# Nanobody variants against a BrnT family toxin

A tyrosine on a helix, with acidic side chains and a small hydrophobic patch beside it, was the most distinctive residue of the site examined here. The target was a BrnT family toxin from Pseudomonadota, and the binder was a 121-residue nanobody. All structures and outcomes were computed predictions, untested by experiment.

Target sequence: MQFEWDPSKALINMEKHGIDFEDAIYVFAAPTLEFPDTRKDYGETRIIALGILDGRVLVVVYTDRADVRRIISARKANDHEQRTYHAALARRSPPDC

Starting nanobody: QVQLVESGGGVVQPGRSLRLSCAASGFTISSYIMGWYRQAPGKQRELVARIFEPDGWTNYADSVKGRFTISRDNSKNTMYLQMNSLKPEDTAVYYCAAKRRFSIGGEYQYWGQGTQVTVSS

Structure prediction before any mutation:
Amino acid sequence: MQFEWDPSKALINMEKHGIDFEDAIYVFAAPTLEFPDTRKDYGETRIIALGILDGRVLVVVYTDRADVRRIISARKANDHEQRTYHAALARRSPPDC
Amino acid sequence: QVQLVESGGGVVQPGRSLRLSCAASGFTISSYIMGWYRQAPGKQRELVARIFEPDGWTNYADSVKGRFTISRDNSKNTMYLQMNSLKPEDTAVYYCAAKRRFSIGGEYQYWGQGTQVTVSS
Repeated sequence: MQFEWDPSKALINMEKHGIDFEDAIYVFAAPTLEFPDTRKDYGETRIIALGILDGRVLVVVYTDRADVRRIISARKANDHEQRTYHAALARRSPPDC
Repeated sequence: QVQLVESGGGVVQPGRSLRLSCAASGFTISSYIMGWYRQAPGKQRELVARIFEPDGWTNYADSVKGRFTISRDNSKNTMYLQMNSLKPEDTAVYYCAAKRRFSIGGEYQYWGQGTQVTVSS
């Protein structure tokens, strides 16, 4: 999979949220909880992904363009988003043997 | 002792290809985010391509997409940059670099000395 982003927005995101896009993409190596971003008509499909990284839940917004994933923003999840992520993953746990 | 050593640079005509190699010693490249950067005279160093562990995900600068391919051979502890359809604007010193995941400030910890690539008639 290829990733891309606007370098200027990555710098702004690092200054604002303390999250490097090079690190944020690793949320996609584990299960994510994803929603369409319907807050505005962006002219493209944007996805809000809740994912865990090194014990922390992040909110990563992305859009897919062919086989390239474009990262738009990344931030720490608030308390509600963290509970939502963990509750969703608990429902997806394998049955007890 | 950690070292990164670039090779494969040279002078080529526009439209030709080169393959750069980056041999690493003192660490295992499969545990690092590896990248190629370049610096033309009088310009800031810029990203060319990155390859991510563990899945080999990639990221390319827009100016090289479709022409350059980053790869690695973990058995040789070596990263490569295949540069096709070379243009005069690709003329630069090319550096390989390595960064641990989740490094503070996002900085690359290890850099090679660079290899010159010149694309001219």

Residues were numbered sequentially along each chain, without an antibody numbering scheme. In the starting model, CDR2 lay along the target's N-terminal strand and against the helix bearing that tyrosine, Y26, while CDR3 met target D20, E22 and D23. Each round edited the reference, meaning the best nanobody so far, and was judged against it.

## Round 1: I33D/N59Y

Binder I33 in CDR1 grazed target E22 and Y26. Binder N59 in CDR2 hydrogen-bonded to the backbone of target F3 and rested against W5. The pair was judged a loss for predicted binding and was dropped. The variant could not be placed reliably on the target, so no contacts were available to explain the result.

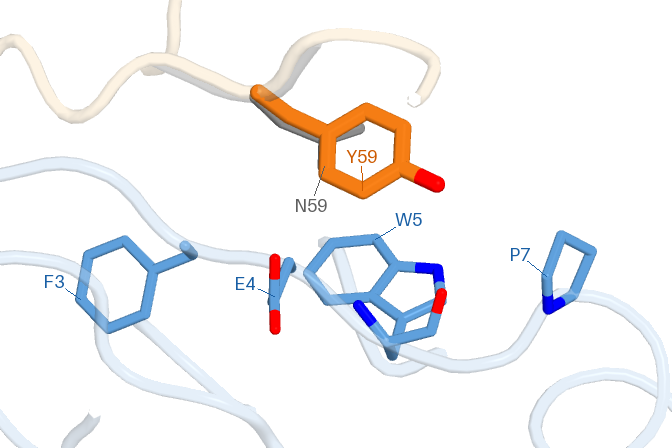
N59Y near target F3, E4, W5 and P7, with the variant overlaid on the earlier pose (old side chain gray, new side chain orange, target residues blue). These views use one predicted model apiece and draw its polar contacts as dashes; some don't hold up in repeat predictions, and the text doesn't count them.

## Round 2: N59Y/K99R

The edit at N59, beside target F3 and W5, was combined with one at CDR3 residue K99, which formed salt bridges with target D20 and E22. Relative to the reference, N59Y/K99R made the predicted interaction weaker. Although arginine preserved the positive charge, no dependable pose emerged, and the starting design was retained.

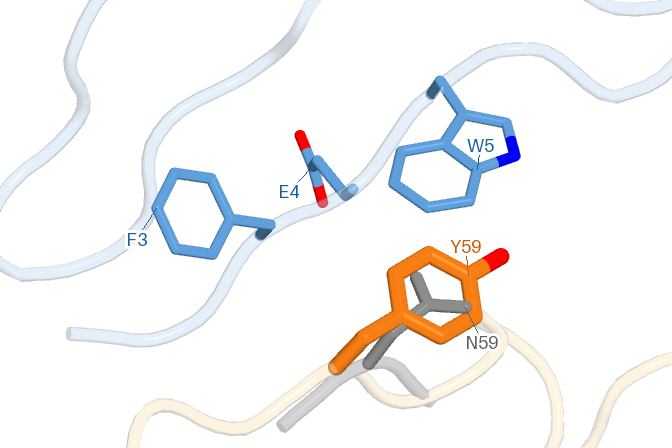
N59Y beside target F3, E4 and W5.

## Round 3: I33D/N59Y/K99R

These edits together replaced binder I33 near target Y26, binder N59 on the target strand and binder K99 opposite target D20 and E22. For this variant, the interface was predicted to bind worse. Its placement was again uncertain, leaving the cause unresolved and the reference unchanged.

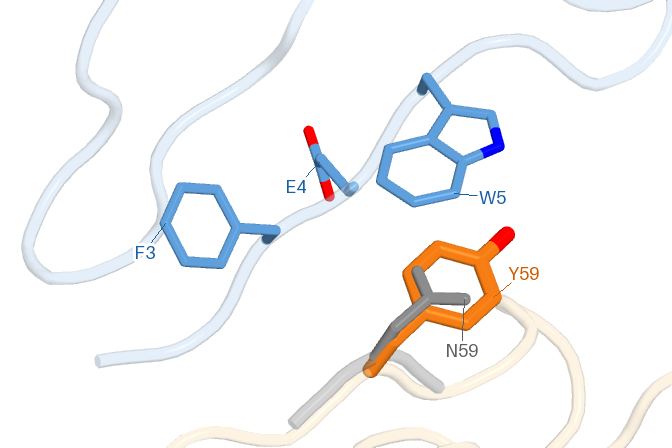
N59Y overlaid on the earlier pose, with target F3, E4 and W5.

## Round 4: D55P/N59Y/K99R

CDR2 residue D55 had no consistent target contact, whereas binder N59 met the target strand and binder K99 paired with target D20 and E22. After D55P/N59Y/K99R, the nanobody was expected to bind far more tightly, and it became the reference.

Binder Y59 lay against target E4 and W5, binder R99 formed salt bridges with target E22 and D23, and binder P55 brushed target M1. New hydrogen bonds joined binder E53 to target Y26 and the backbone of binder G56 to that of target M1. Only D55P separated this variant from round 2, so proline made the difference in this background. Given its slight contact, it probably acted by restricting the CDR2 turn to a shape suited to the target strand.

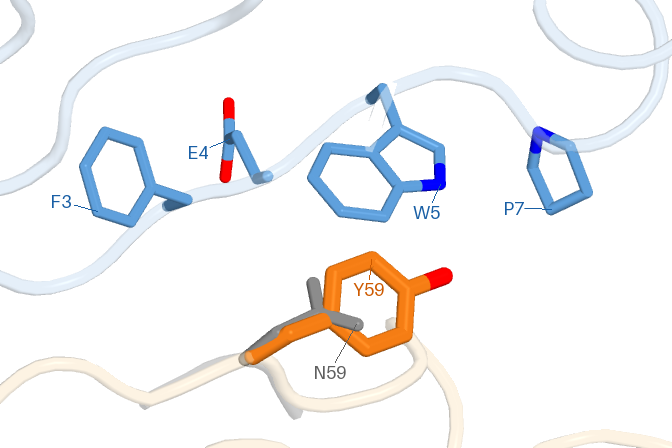
N59Y with target F3, E4, W5 and P7.

## Round 5: W57F/Y59N

In CDR2, W57 sat among target M1, F3, I25, Y26, F28 and A29, while binder Y59 covered target E4 and W5. The pair amounted to a setback for predicted binding and was not kept.

Binder F57 reached the same patch except for target Y26, and binder N59 regained its bond to the target F3 backbone. Added contacts, including a salt bridge from binder R101 to target D54, did not compensate. The smaller side chains may have buried less surface, although their effects were not separated.

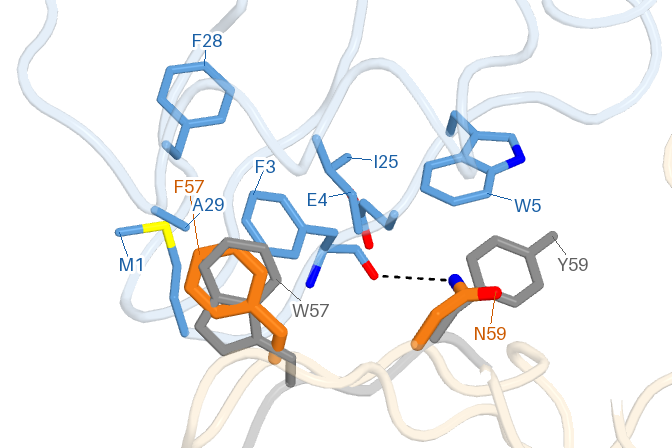
W57F/Y59N among target M1, F3, E4, W5, I25, F28 and A29.

## Round 6: I33D/S103K/I104E

Binder I33 now rested on target Y26, while S103 and I104 in CDR3 had no stable partners. Once these edits were made, the modelled interaction was strengthened, and all three were carried forward.

Binder D33 stayed against target Y26 and added a hydrogen bond to it, while binder E53 lost a hydrogen bond and binder W57 its packing with that tyrosine. Binder K103 and E104 made no lasting contact. A carboxylate is a good acceptor for a tyrosine hydroxyl, which made D33 a plausible contributor. It was not tested alone, however, and had not rescued the variants of rounds 1 and 3, which lacked P55.

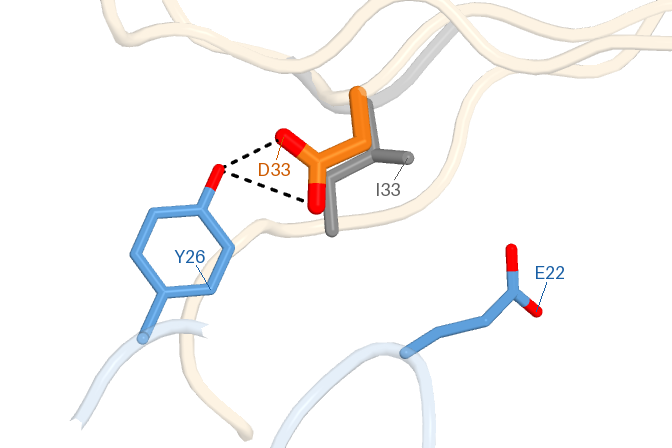
I33D beside target E22 and Y26.

## Round 7: W57F/K103S/G105N

Binder W57 occupied the patch formed by target M1, F3, I25, F28 and A29, whereas CDR3 residues K103 and G105 did not steadily engage the target. This combination was rated a loss for predicted binding and was set aside.

Binder F57 kept the same neighbours, S103 skimmed target D23, and binder N105 found no partner. Binder R99 lost its salt bridge to target E22. Poorer filling by the smaller ring would fit both this result and round 5, but the CDR3 edits could also have contributed.

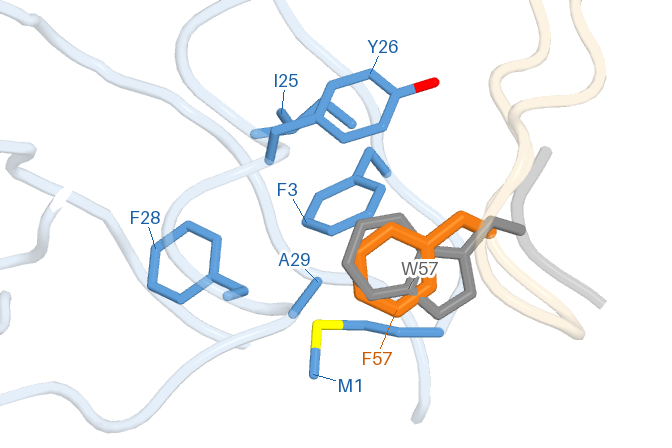
W57F with target M1, F3, I25, Y26, F28 and A29.

## Round 8: W57F/Y59N/F102G

Binder W57 and Y59 covered the hydrophobic patch and adjoining strand, and CDR3 residue F102 leaned on target L53. Compared with the reference, the edits weakened the computed interaction and were discarded.

Binder F57 stayed in the patch and N59 bonded to the target F3 backbone. Binder G102 made a backbone hydrogen bond to target D23 but no longer reached L53. Binder D33 also came close to target E22 and D23, so charge repulsion may have compounded the loss of aromatic surface.

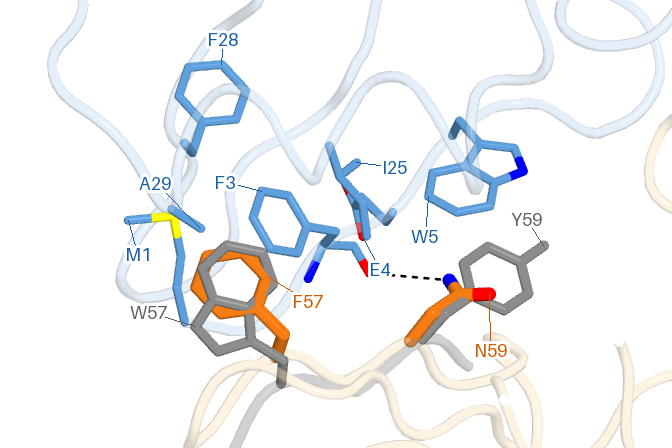
W57F/Y59N beside target M1, F3, E4, W5, I25, F28 and A29.

## Round 9: D33E/G56I

Binder D33 hydrogen-bonded to target Y26, and binder G56 paired backbone to backbone with target M1. The D33E/G56I interface was predicted to bind far worse, and the reference stood. No reliable pose was obtained. Glycine permits backbone angles that branched isoleucine resists, and glutamate may have overreached the tyrosine, but both explanations remained conjecture.

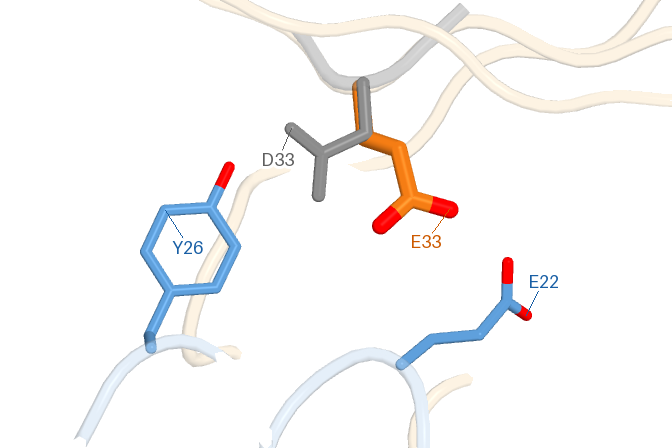
D33E overlaid on the earlier pose, near target E22 and Y26.

## Round 10: D33Y/R99Y/R101W

Binder D33 and CDR3 residue R101 both touched target Y26, while binder R99 formed salt bridges with target D20, E22 and D23. After these edits, the nanobody was expected to bind far more loosely, and none was kept. The complex could not be modelled with confidence. The aromatic residues removed positive charge opposite an acidic surface and may also have crowded the helix.

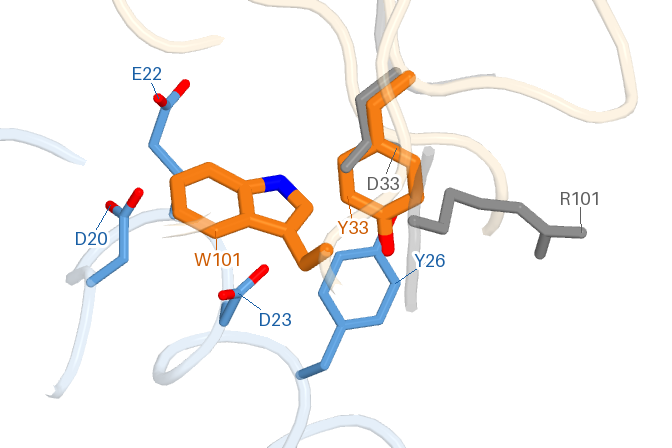
D33Y/R101W overlaid on the earlier pose, with target D20, E22, D23 and Y26.

## Round 11: E53I/E104I

CDR2 residue E53 made a backbone hydrogen bond to target Y26, and binder E104 had no settled contact. In sum, E53I/E104I was an improvement in predicted binding and became the reference.

Binder I53 preserved the backbone bond. Binder I104, a return to the starting residue, nestled against target L53, D54, R56 and L58 and made a backbone hydrogen bond to D54. Binder R101 gained a salt bridge to the same aspartate. Isoleucine probably suited this partly nonpolar surface better than glutamate, and both edits removed negative charge near an acidic site. Because I104 had lacked stable contacts before round 6, its fit appeared to depend on the surrounding sequence.

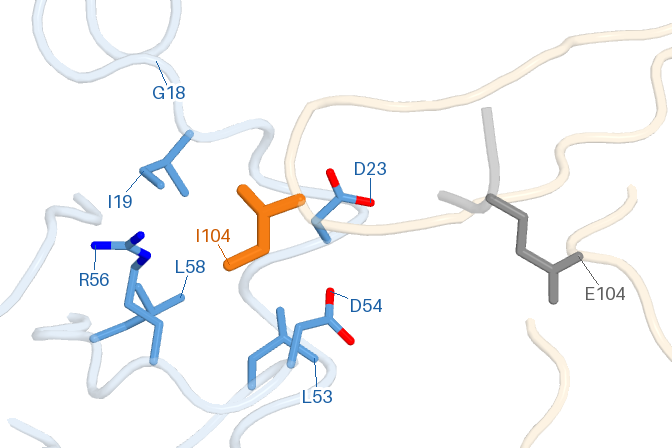
E104I with the old binder overlaid on the new pose, near target G18, I19, D23, L53, D54, R56 and L58.

## Round 12: W57F/Y59N

In the updated reference, binder W57 still occupied the hydrophobic patch and Y59 still lay on target E4 and W5. Once the pair was replaced, the predicted interaction was severely undermined, so W57 and Y59 were retained.

Binder F57 touched the same residues as tryptophan had, while N59 exchanged contact with target E4 for a bond to the F3 backbone. Together with round 5, this suggested that the area covered by these side chains mattered more than the extra hydrogen bond.

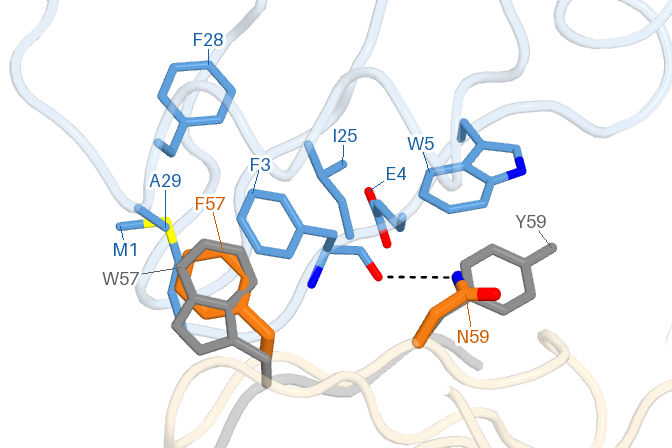
W57F/Y59N against target M1, F3, E4, W5, I25, F28 and A29.

## Round 13: F52G/W57F/Y59N

CDR2 residue F52 lay across target E22, I25 and Y26, while binder W57 and Y59 covered the patch and strand. The triple edit was judged a heavy loss for predicted binding and was dropped. Unlike the round 12 variant, which differed only in keeping F52, it had no credible pose. The ring therefore seemed to help seat CDR2 on the helix.

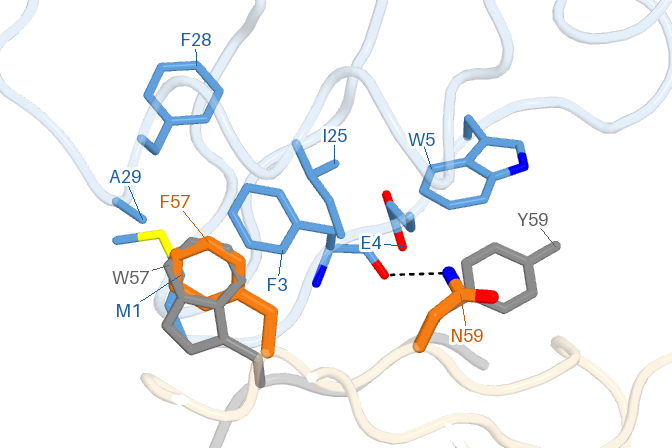
W57F/Y59N with target M1, F3, E4, W5, I25, F28 and A29.

## Round 14: F52V/T58L

Binder F52 rested on the target helix, and CDR2 residue T58 shared backbone hydrogen bonds with target M1 and F3. Relative to the reference, F52V/T58L made the computed interaction much weaker and was rejected. The binding geometry was unresolved. Valine may have been too short to replace the ring, and leucine may have supported strand pairing less well than threonine.

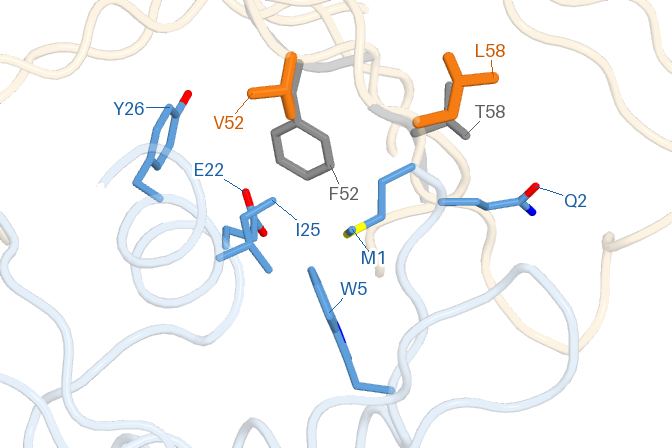
F52V/T58L near target M1, Q2, W5, E22, I25 and Y26.

## Round 15: D33T/G56H

Binder D33 both touched and hydrogen-bonded to target Y26, and binder G56 bonded to the target M1 backbone. For this variant, modelled binding was far worse, and the reference was unchanged.

Binder T33 and H56 kept those hydrogen bonds. However, binder positions 33 and 54 no longer packed against target Y26, and binder R101 lost its salt bridge to target D54. Looser enclosure of the tyrosine or strain in the turn was possible, although the contacts only partly explained so large a change.

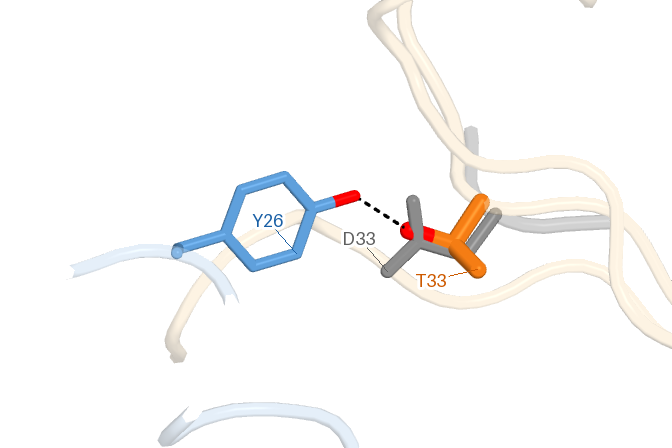
D33T beside target Y26.

## Round 16: D33E/R101Q/K103T

Binder D33 engaged target Y26, and binder K103 lightly touched target D54. Binder R101 lay along target D23 and Y26, forming salt bridges with target D23 and D54. After the edits, much looser binding was expected, and the variant was discarded. No trustworthy pose was found. Loss of positive charge was a plausible cause, as was the longer acid at position 33, shared with round 9.

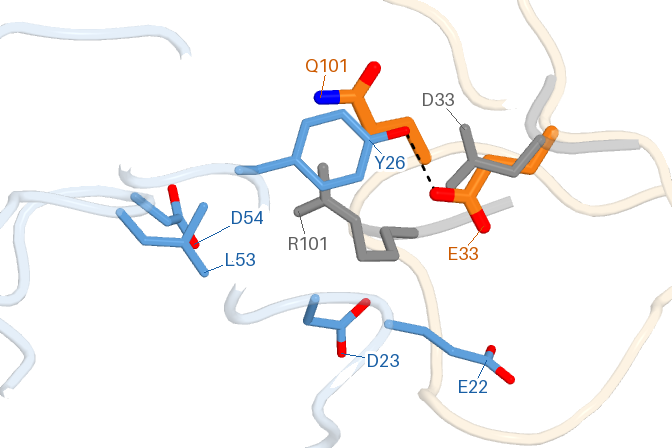
D33E/R101Q with target E22, D23, Y26, L53 and D54.

## Round 17: F52Y/Y59N/I104R

Binder F52 contacted the target helix, Y59 the strand, and I104 the surface around target L53 and L58. Overall, the edits were a large setback for predicted binding and were not adopted.

Binder Y52 kept its packing and added a hydrogen bond to target E22, but binder R99 lost its salt bridge there. Binder N59 touched only target F3, binder R104 had no steady partner, and binder R101 lost its bridge to target D54. The new hydroxyl may have competed with R99, while arginine probably fitted poorly beside the target leucines and R56.

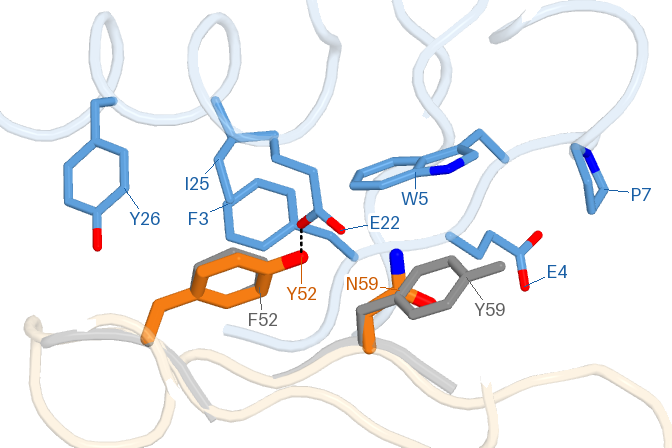
F52Y/Y59N among target F3, E4, W5, P7, E22, I25 and Y26.

## Round 18: T58N/R99E/R101K

Binder T58 paired with the target strand, while R99 and R101 between them formed salt bridges with target D20, E22, D23 and D54. With these edits in place, the predicted interaction was greatly weakened, and the reference was kept. The variant had no well-defined pose. Charge reversal at position 99 was the most evident liability, although the other edits could not be excluded.

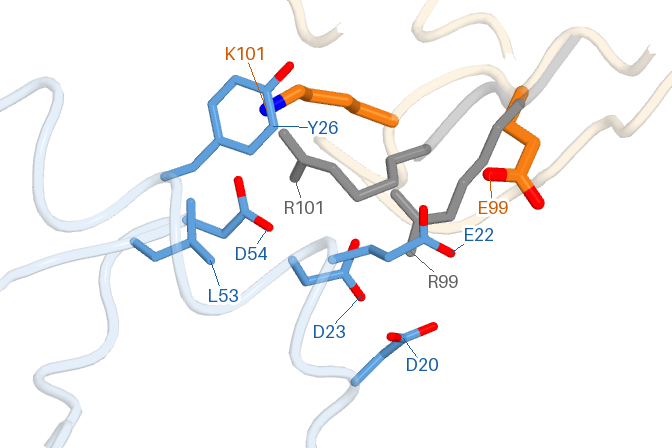
R99E/R101K overlaid on the earlier pose, near target D20, E22, D23, Y26, L53 and D54.

## Round 19: R50H/F52K/Y59L

CDR2 residue R50 formed a salt bridge with target E22, binder F52 covered target E22, I25 and Y26, and binder Y59 met target E4 and W5. The set was rated a severe loss for predicted binding and was dropped. No convincing placement emerged, perhaps because a salt bridge and aromatic packing on both helix and strand were disturbed at once.

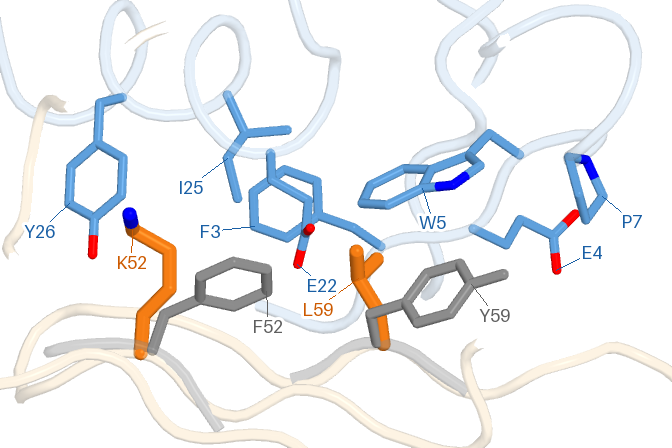
F52K/Y59L overlaid on the earlier pose, with target F3, E4, W5, P7, E22, I25 and Y26.

## The I33D/E53I/D55P/N59Y/K99R/S103K design

The round 11 variant was the best overall. It had a confidently modelled interface and was predicted to bind far better than the start.

Final nanobody: QVQLVESGGGVVQPGRSLRLSCAASGFTISSYDMGWYRQAPGKQRELVARIFIPPGWTYYADSVKGRFTISRDNSKNTMYLQMNSLKPEDTAVYYCAARRRFKIGGEYQYWGQGTQVTVSS

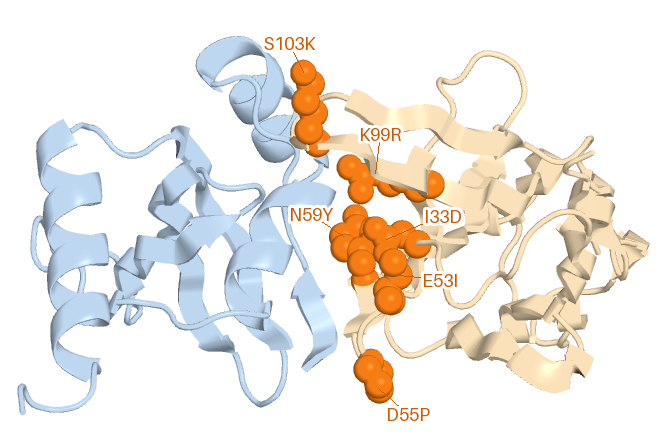
The whole final complex, with the target pale blue, the binder pale orange and side chains that differ from the start as orange spheres.

## What the predictions favored

Because edits came in groups, most preferences at single positions were inferred. Along the target's N-terminal strand and helix, the predictions favored an aromatic CDR2: F52 against target E22, I25 and Y26, W57 in the patch of target M1, F3, I25, F28 and A29, and Y59 over target E4 and W5. Binder Y59 appeared in improved designs only alongside P55, which probably shaped the turn so that G56 and T58 could pair with the target backbone.

Around target Y26, the favored arrangement included a short hydrogen-bond acceptor, binder D33, and a backbone bond from binder I53. The acidic target residues D20, E22, D23 and D54 were best met by positive side chains, namely binder R50, R99 and R101. The surface at target L53 and L58 suited a nonpolar residue, binder I104.

The predictions disfavored combinations that shrank the CDR2 aromatics, replaced G56 with a bulky residue, exchanged D33 for glutamate, threonine or tyrosine, or removed the arginines facing the acidic surface. An added hydrogen bond did not rescue variants that also gave up aromatic bulk.